An antibody Fv against an HD domain-containing protein from Rhabditomorpha

The binder covers a tyrosine-bearing helix of this HD domain-containing protein, the loop and helix that follow it, and the polar tail at the C-terminus. This surface mixes aromatic and aliphatic side chains with charges and exposed backbone.

The target sequence is: MLQAIQEIASLVPVTVSGNQWVELWREYEAQKTLEAKVVKHLDKFDMIAQAYEYERKYGIDLSQFFESTKTVFTMAPFVTWDAELRKQRDEWLKRNRSVDE

The starting Fv is: VH: EVQLQQPGPVLVKPGPSVKISCKASGFSIDDDLYHWVKQSHGKSLEWIGLVLAEIGETYYNQQFKGKATLTVDTSSSTAYMDLNSLTSEDSAVYYCTRQVGDDYSKIVWGTGTTVTVSS VL: QIVLTQSPALMAASPGEKVTITCSVSSSVITQSDHWYQQKSETSPKPWIYGRSTRASGVPVRFSGSGSGTSYSLTISSMEAEDAATYYCQQYYKLPLTFGGGTKLEIK

Predicted complex (target, then binder):
Amino acid sequence: MLQAIQEIASLVPVTVSGNQWVELWREYEAQKTLEAKVVKHLDKFDMIAQAYEYERKYGIDLSQFFESTKTVFTMAPFVTWDAELRKQRDEWLKRNRSVDE
Amino acid sequence: EVQLQQPGPVLVKPGPSVKISCKASGFSIDDDLYHWVKQSHGKSLEWIGLVLAEIGETYYNQQFKGKATLTVDTSSSTAYMDLNSLTSEDSAVYYCTRQVGDDYSKIVWGTGTTVTVSS
Amino acid sequence: QIVLTQSPALMAASPGEKVTITCSVSSSVITQSDHWYQQKSETSPKPWIYGRSTRASGVPVRFSGSGSGTSYSLTISSMEAEDAATYYCQQYYKLPLTFGGGTKLEIK
């Protein structure tokens, strides 16, 4: 996509700066990259929230979903949401899943 | 009463795939887990994996990753298992089971499908 | 993965004898998810005992389950001919779900 924008910029008349068009495209791409990052965080958070729901519903251990996402969340507010969900899960497991009882 | 109907014995050649159905009757599959189990030579039982029928998410035994693919068609109340790249080691009886919530008294086993892979 | 070891692998009992089959679990996490199945020739496994002690519907009262920690057992108080079958233990909590190797029980 950047390469295509650079080709278009080369077709712009000499009285118009093609570099301004490239810089606008880079700003646009950065916004799309941020949006894609947010969507990825939402998807992963929804996945662990669903895993927590199904763990409680079916009584099986879905801990692998939580292990595979340990380091995925790097943006506010997702870092806080992730920590709170895992805290709730740890408390629920402690109350409802006694070892050797 | 919930029943799980599986096809009868199938004879297949090495190499291609086979798709085994598991049709639930008497209830919707909205809140169900479907598990699949392999039984070799009428002896050992091996868990293949599960599918969460509501959302189609799957979880596989590492031994069967790449060999088995589990799916659910909620509109027909049917779970499927696809076994690919068949070899003689895939010859076994395959069972589906249905889990309803965390009530283990309601677990139902399918009728079983004998798969025989021969040249 | 959690390993279940059944003993004995094979046994025979006369009518009226007490039978005990034992399952050893490599790690005990949730005892409510420890189960027994009965399987007769040419049929699918049948749920038999749930959560180490609860009989499934239709299971005769001569069957009971017990156990603590990493060991649980299926007991038949008085063997009958119809009880000849293969019995499997299962743990139903940690993925992958795992089964014992089976105990083939024969009538003398």
């Amino acid at each position: 996509m950047l390469q295509a924008i650079q080709e278009i910029a080369s077709l712009v008349p000499v009285t118009v700066s093609g570099n301004q068009w490239v810089e606008l495209w880079r700003e646009y791409e950065a916004q799309k990259t941020l949006e894609a990052k947010v969507v990825k965080h939402l998807d992963k958070f929804d996945m662990i929230a669903q895993a927590y729901e199904y763990e409680r519903k079916y009584g099986i251990d879905l801990s692998q979903f939580f292990e595979s996402t340990k380091t995925v969340f790097t943006m506010a507010p997702f870092v806080t949401w992730d920590a709170e969900l895992r805290k709730q899960r740890d408390e629920w497991l402690k109350r409802n899943r006694s070892v050797d009882e | 009463e919930v029943q799980l109907q599986q096809p009868g014995p199938v004879l297949v050649k090495p190499g291609p795939s086979v798709k085994i159905s598991c049709k639930a009757s008497g209830f919707s599959i909205d809140d169900d887990l479907y598990h699949w189990v392999k039984q070799s030579h009428g002896k050992s039982l091996e868990w293949i994996g599960l599918v969460l029928a509501e959302i189609g998410e799957t979880y596989y035994n590492q031994q069967f990753k790449g060999k088995a693919t589990l799916t659910v068609d909620t509109s027909s109340s049917t779970a499927y298992m696809d076994l690919n790249s068949l070899t003689s080691e895939d010859s076994a009886v395959y069972y589906c089971t249905r889990q309803v919530g965390d009530d283990y008294s309601k677990i139902v086993w399918g009728t079983g499908t004998t798969v025989t892979v021969s040249s | 993965q959690i390993v279940l070891t059944q003993s004995p692998a094979l046994m025979a009992a006369s009518p009226g004898e007490k039978v005990t089959i034992t399952c050893s679990v490599s790690s005990s996490v949730i005892t409510q998810s420890d189960h027994w199945y009965q399987q007769k020739s040419e049929t699918s496994p049948k749920p038999w005992i749930y959560g180490r002690s609860t009989r499934a519907s239709g299971v005769p009262v001569r069957f009971s389950g017990s156990g603590s920690g990493t060991s649980y057992s299926l007991t038949i108080s008085s063997m009958e001919a119809e009880d000849a079958a293969t019995y499997y233990c299962q743990q139903y909590y940690k993925l992958p779900l795992t089964f014992g190797g089976g105990t083939k029980l024969e009538i003398k």

All structures and changes in binding described here are computational predictions, and none has been confirmed by experiment. Binder residues are labelled heavy or light and numbered sequentially along each chain. Each step alters the working design, the best one so far.

At the start, heavy-chain loops cover target Y54 and Y58, and heavy D31 forms a salt bridge with target K57. CDR-L3 lies along target G59, I60 and D61, while CDR-L1 reaches target R97.

Step 1. Heavy Y59H and D102Y, with light Y92R and L95R, are predicted to impair binding severely. Heavy Y59 in CDR-H2 had rested on target L62, Q64 and F65, heavy D102 in CDR-H3 on target K57 and Y58, and light Y92 in CDR-L3 on target I60. The variant cannot be placed reliably. Adding charges near this nonpolar patch may be costly, but no one swap can be blamed. The starting design stays.

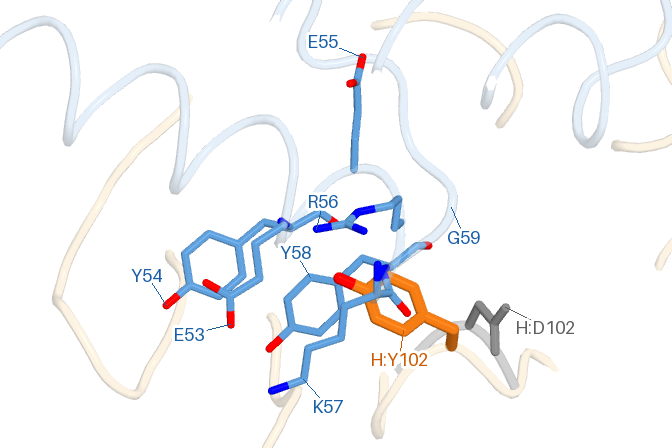
Heavy D102Y is overlaid on the earlier pose near target K57 and Y58, with the old side chain gray, the new one orange and target residues blue. The close-ups each come from a single predicted structure, whose polar contacts are dashed; only those that persist from model to model count as bonds in the text.

Step 2. With heavy L33I, L52Y and I55Y and light S28R, predicted binding is much weaker. Heavy L33 in CDR-H1 and heavy L52 and I55 in CDR-H2 had formed an aliphatic cover over target Y54 and Y58, while light S28 only grazed the target's tail. No dependable pose emerges. The new tyrosines may crowd the target's own rings, and the set is dropped.

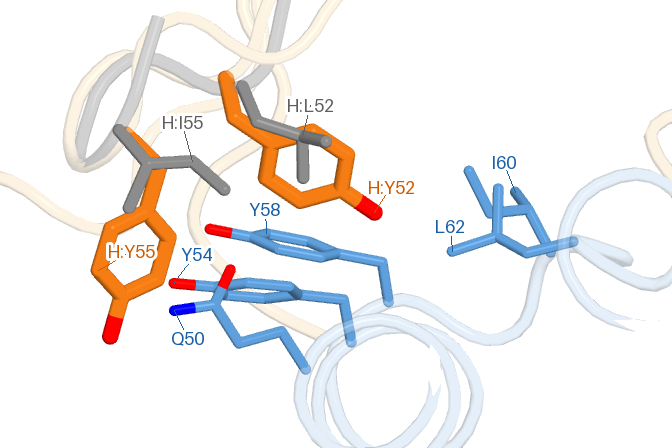
Heavy L52Y and I55Y are overlaid on the earlier pose near target Y54, Y58 and L62.

Step 3. Light Y92E alone comes out behind in the prediction. This CDR-L3 tyrosine had leaned on target I60, and without it the model finds no convincing arrangement. A carboxylate is presumably a poor partner for isoleucine, which cannot make up for the water it displaces. The tyrosine stays.

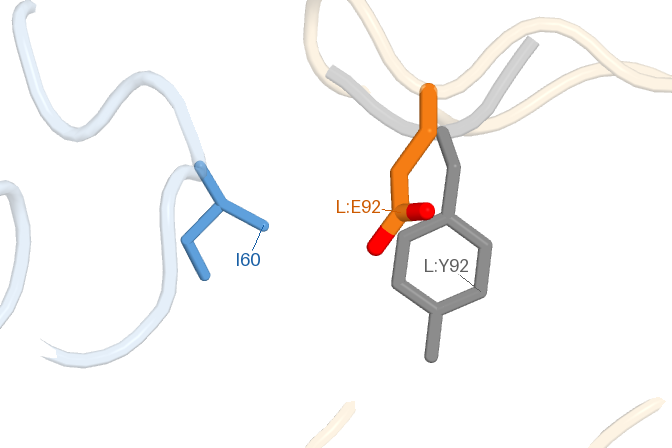
Light Y92E is overlaid on the earlier pose beside target I60.

Step 4. Light S33F, in CDR-L1, leaves predicted binding essentially unchanged. Where serine only brushed target G59, phenylalanine lies against both G59 and R97. The pose shifts, however: heavy I55 moves from target Y54 to M47, and heavy L52 and Q99 lose contacts with target Y58. Gains and losses appear to cancel, and the swap is not kept.

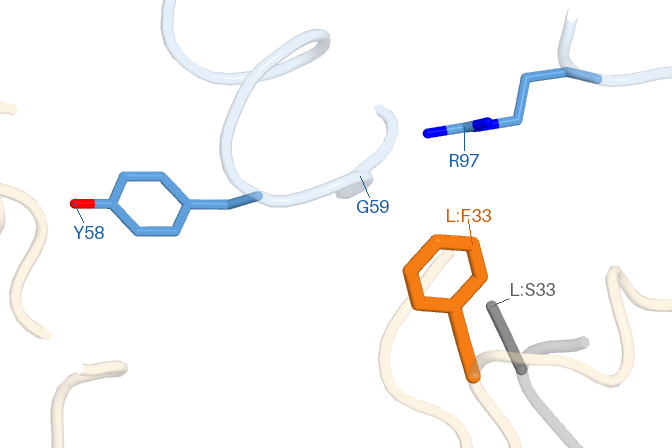
Light S33F is shown with target Y58, G59 and R97.

Step 5. Heavy D32V, E54L and G101M, with light I30D, are predicted to weaken binding. Heavy E54 in CDR-H2 had hydrogen-bonded to target Y54, which a leucine side chain cannot do, and light I30 had rested on target R97. Heavy D32 and G101 sat loosely beside target Y58. The variant's pose is too uncertain to reveal a cause, and the set is discarded.

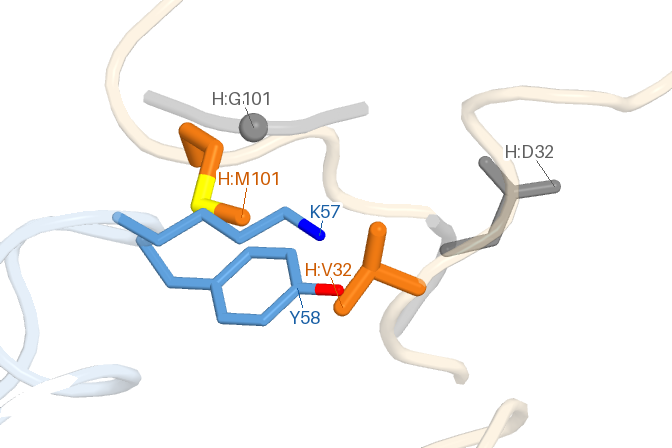
Heavy G101M and D32V are overlaid on the earlier pose near target K57 and Y58.

Step 6. After light S28Q, in CDR-L1, predicted binding is about the same. The longer glutamine reaches target V99 and hydrogen-bonds to the backbone of target D100, both of which serine had scarcely met. Such contacts with an exposed, probably mobile tail may be worth little. The working design keeps serine.

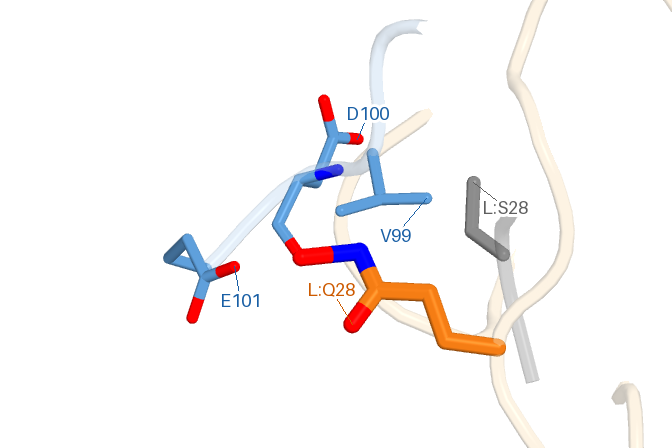
Light S28Q is shown with target V99, D100 and E101.

Step 7. Heavy G101P, in CDR-H3, is predicted to improve binding greatly. Glycine made only glancing contact with target K57 and Y58, whereas proline sits against both. Heavy L33 gains target Y54 and heavy L52 gains target L62, although heavy L52 and D102 leave target Y58 and heavy I55 leaves target Y54. Proline probably helps by offering the aromatic ring a compact nonpolar face while stiffening the loop. This becomes the working design.

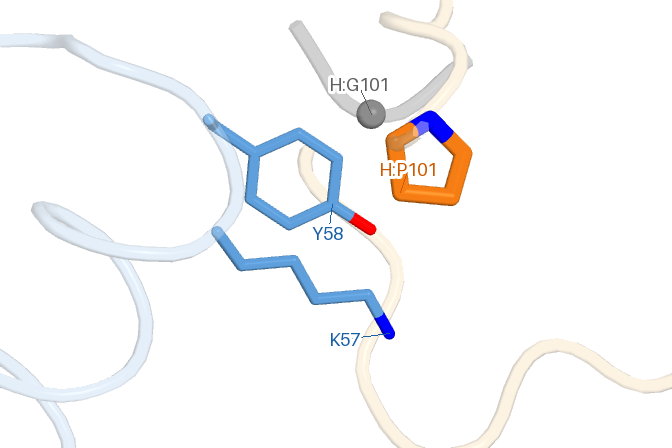
Heavy G101P is shown with target K57 and Y58.

Step 8. Heavy D32Y and Q99H, with light S33Y and Y92V, come out far behind in the prediction. Heavy Q99 in CDR-H3 had touched target Y58 and hydrogen-bonded to its backbone, and the backbone of heavy D32 had bonded to target Y54. Both light residues sat loosely near target G59. No trustworthy pose is found. Disturbing the glutamine is a possible cause, though the swaps cannot be separated, and none is kept.

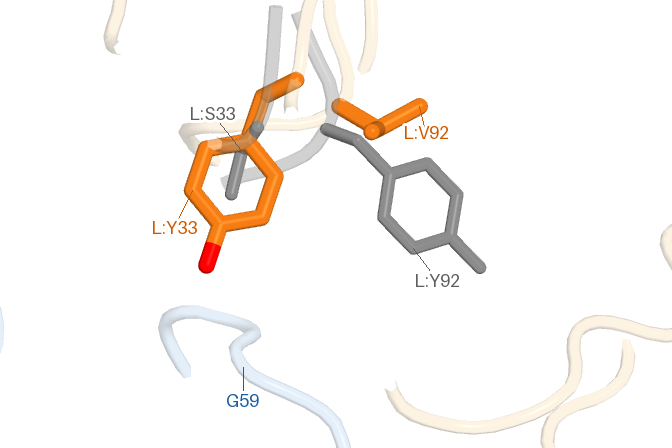
Light S33Y and Y92V are shown near target G59.

Step 9. With heavy A53P and light I30S, Y92S and Y93F, predicted binding is reduced. In CDR-H2, proline lacks the backbone NH of alanine, and the hydrogen bond from this position to target Y54 disappears. Light F93 turns to target R97 and V99, giving up the tyrosine's hold on G59, I60 and D61. Light S30 lets go of target R97, and the salt bridge from heavy D31 to target K57 breaks. These scattered losses may add up, and the working design stands.

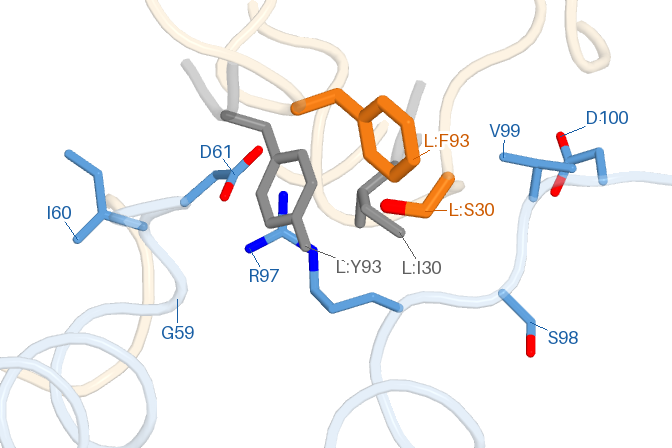
Light Y93F and I30S are shown with target G59, I60, D61, R97 and V99.

Step 10. Light Y93H, in CDR-L3, is predicted to weaken binding sharply. Histidine keeps the backbone pairing with target D61 and adds a hydrogen bond to the backbone of target G59, but it no longer lies against target I60 or R97. Light I30 also loses R97. The broad tyrosine ring seems to matter more than an added polar bond, and it is retained.

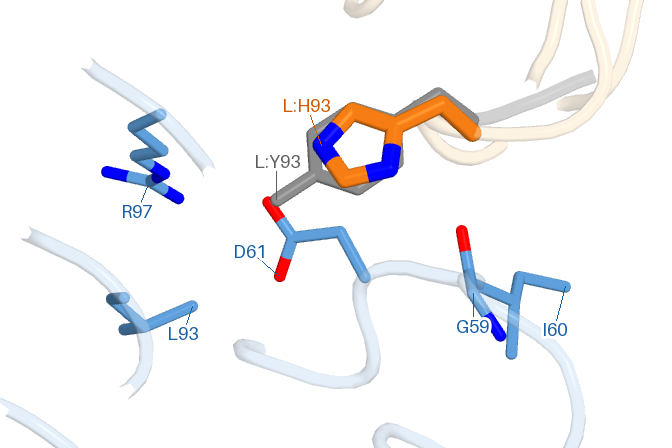
Light Y93H is shown with target G59, I60, D61 and R97.

Step 11. Heavy Q99V makes predicted binding far weaker. The CDR-H3 glutamine had both lain against target Y58 and bonded to its backbone, and the variant has no well-defined pose. Short, nonpolar valine can supply neither the reach nor the amide. Histidine in step 8 also has a different geometry, so glutamine's particular fit may be important. It stays.

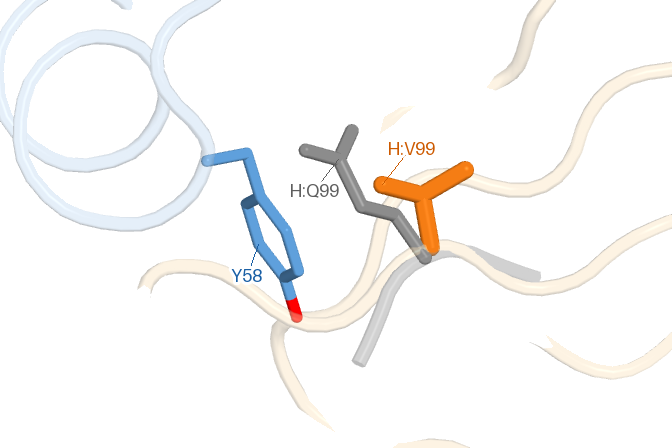
Heavy Q99V is overlaid on the earlier pose beside target Y58.

Step 12. Heavy L33F, L52F and E54F, with light T31S, are predicted to impair binding greatly. The leucines had fitted among target Y54, Y58, L62 and F65, and the backbone of heavy E54 had bonded to target Y54. Light T31 was peripheral. The model cannot settle on a complex. As in step 2, extra rings may overfill this region, and the set is dropped.

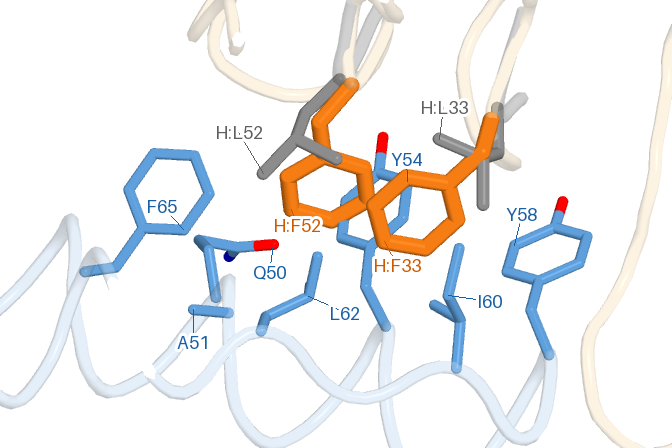
Heavy L33F and L52F are overlaid on the earlier pose near target Y54, Y58, L62 and F65.

Step 13. Heavy E54G and V100S, with light I30N and S33Y, come out ahead in the prediction. Heavy G54 keeps the backbone bond to target Y54, and heavy S100 remains marginal. In CDR-L1, light N30 trades contact with target R97 for a hydrogen bond to the backbone of S98, while light Y33 spans target G59 and R97. Heavy L50 and light Y92 close on target I60 as light Y93 leaves it and bonds to R97. The new tyrosine may help link loop and tail, but it also appeared in step 8, and a similar ring was neutral in step 4, so credit belongs to the group. All four swaps enter the working design.

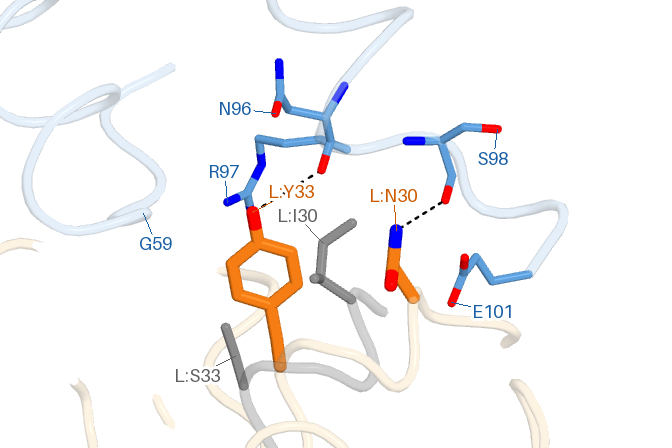
Light I30N and S33Y are shown with target G59, R97 and S98.

Step 14. With light L97F, in CDR-L3, predicted binding is greatly reduced. Leucine had no lasting contact with the target, whereas phenylalanine reaches target I60. Meanwhile heavy L50 loses I60, heavy Y59 loses target F65, and light L95 loses its backbone bond to target D61. The ring probably wedges into space its neighbors already use well. Leucine stays.

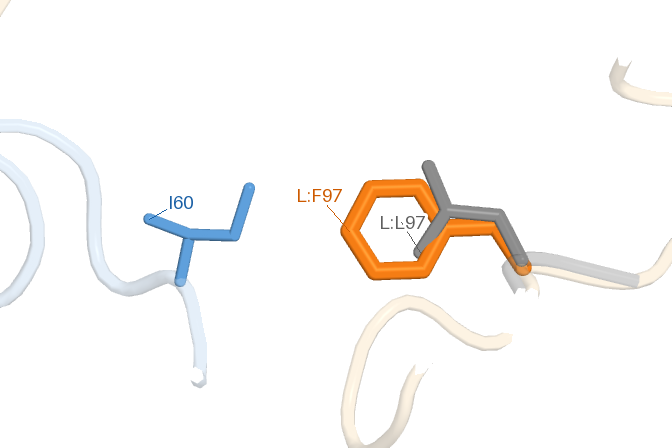
Light L97F is shown with target I60.

Step 15. Heavy I107D, in CDR-H3, leaves predicted binding effectively unchanged. Neither side chain keeps contact with the target, which probably explains why a new charge is tolerated. The swap is not adopted.

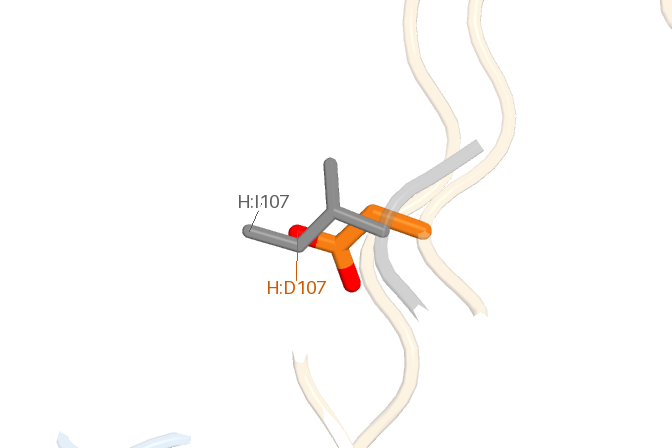
Heavy I107D is shown with no target residue close enough to be drawn.

Step 16. Heavy S28T and Y34M, with light V29I and Q32K, are predicted to strengthen binding. In CDR-L1, light K32 hydrogen-bonds to the backbone of target N96, which glutamine only skimmed, and light I29 remains marginal near target V99. Neither CDR-H1 swap touches the target steadily, and backbone bonds from heavy A53 and light L95 are lost. Lysine's reach may help, but the contacts do not fully explain the gain. All four swaps are kept.

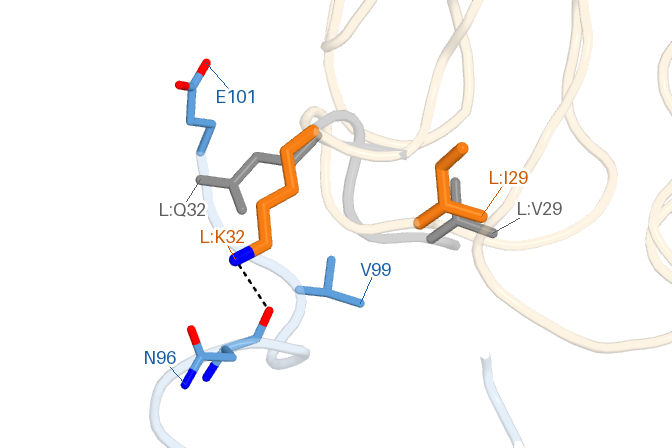
Light Q32K and V29I are shown with target N96, V99 and E101.

The best design combines steps 7, 13 and 16, and its predicted binding is far stronger than that of the start, with a confidently modelled interface.

Its sequence is: VH: EVQLQQPGPVLVKPGPSVKISCKASGFTIDDDLMHWVKQSHGKSLEWIGLVLAGIGETYYNQQFKGKATLTVDTSSSTAYMDLNSLTSEDSAVYYCTRQSPDDYSKIVWGTGTTVTVSS VL: QIVLTQSPALMAASPGEKVTITCSVSSSINTKYDHWYQQKSETSPKPWIYGRSTRASGVPVRFSGSGSGTSYSLTISSMEAEDAATYYCQQYYKLPLTFGGGTKLEIK

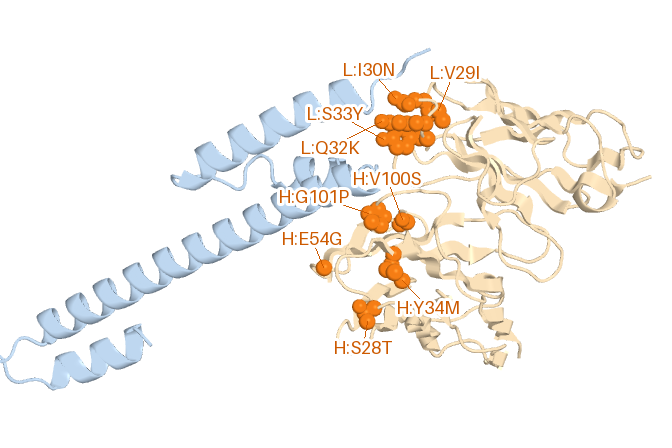
The final complex shows the target in pale blue, the binder in pale orange and the side chains that differ from the start as orange spheres.

The predictions favor a close, mostly aliphatic fit around target Y54, Y58, I60 and L62, supplied by leucines at heavy 33, 50 and 52. The clearest single-swap evidence supports proline at heavy 101 and glutamine at heavy 99, both against target Y58, and tyrosines at light 92 and 93, which end up on target G59 and I60 and on R97, respectively. Heavy Y59 covers target Q64 and F65, and heavy D31 pairs with target K57. Toward the tail, the favored design has tyrosine at light 33 and polar side chains at light 30 and 32 that reach target backbone, though these gained only within groups.

The predictions argue against an acid at light 92, histidine at light 93, valine at heavy 99 and added bulk at light 97. With less certainty, they disfavor crowding aromatic rings into heavy 33 and 52. A new contact appears most useful when it leaves the fit around the target's tyrosines and I60 secure.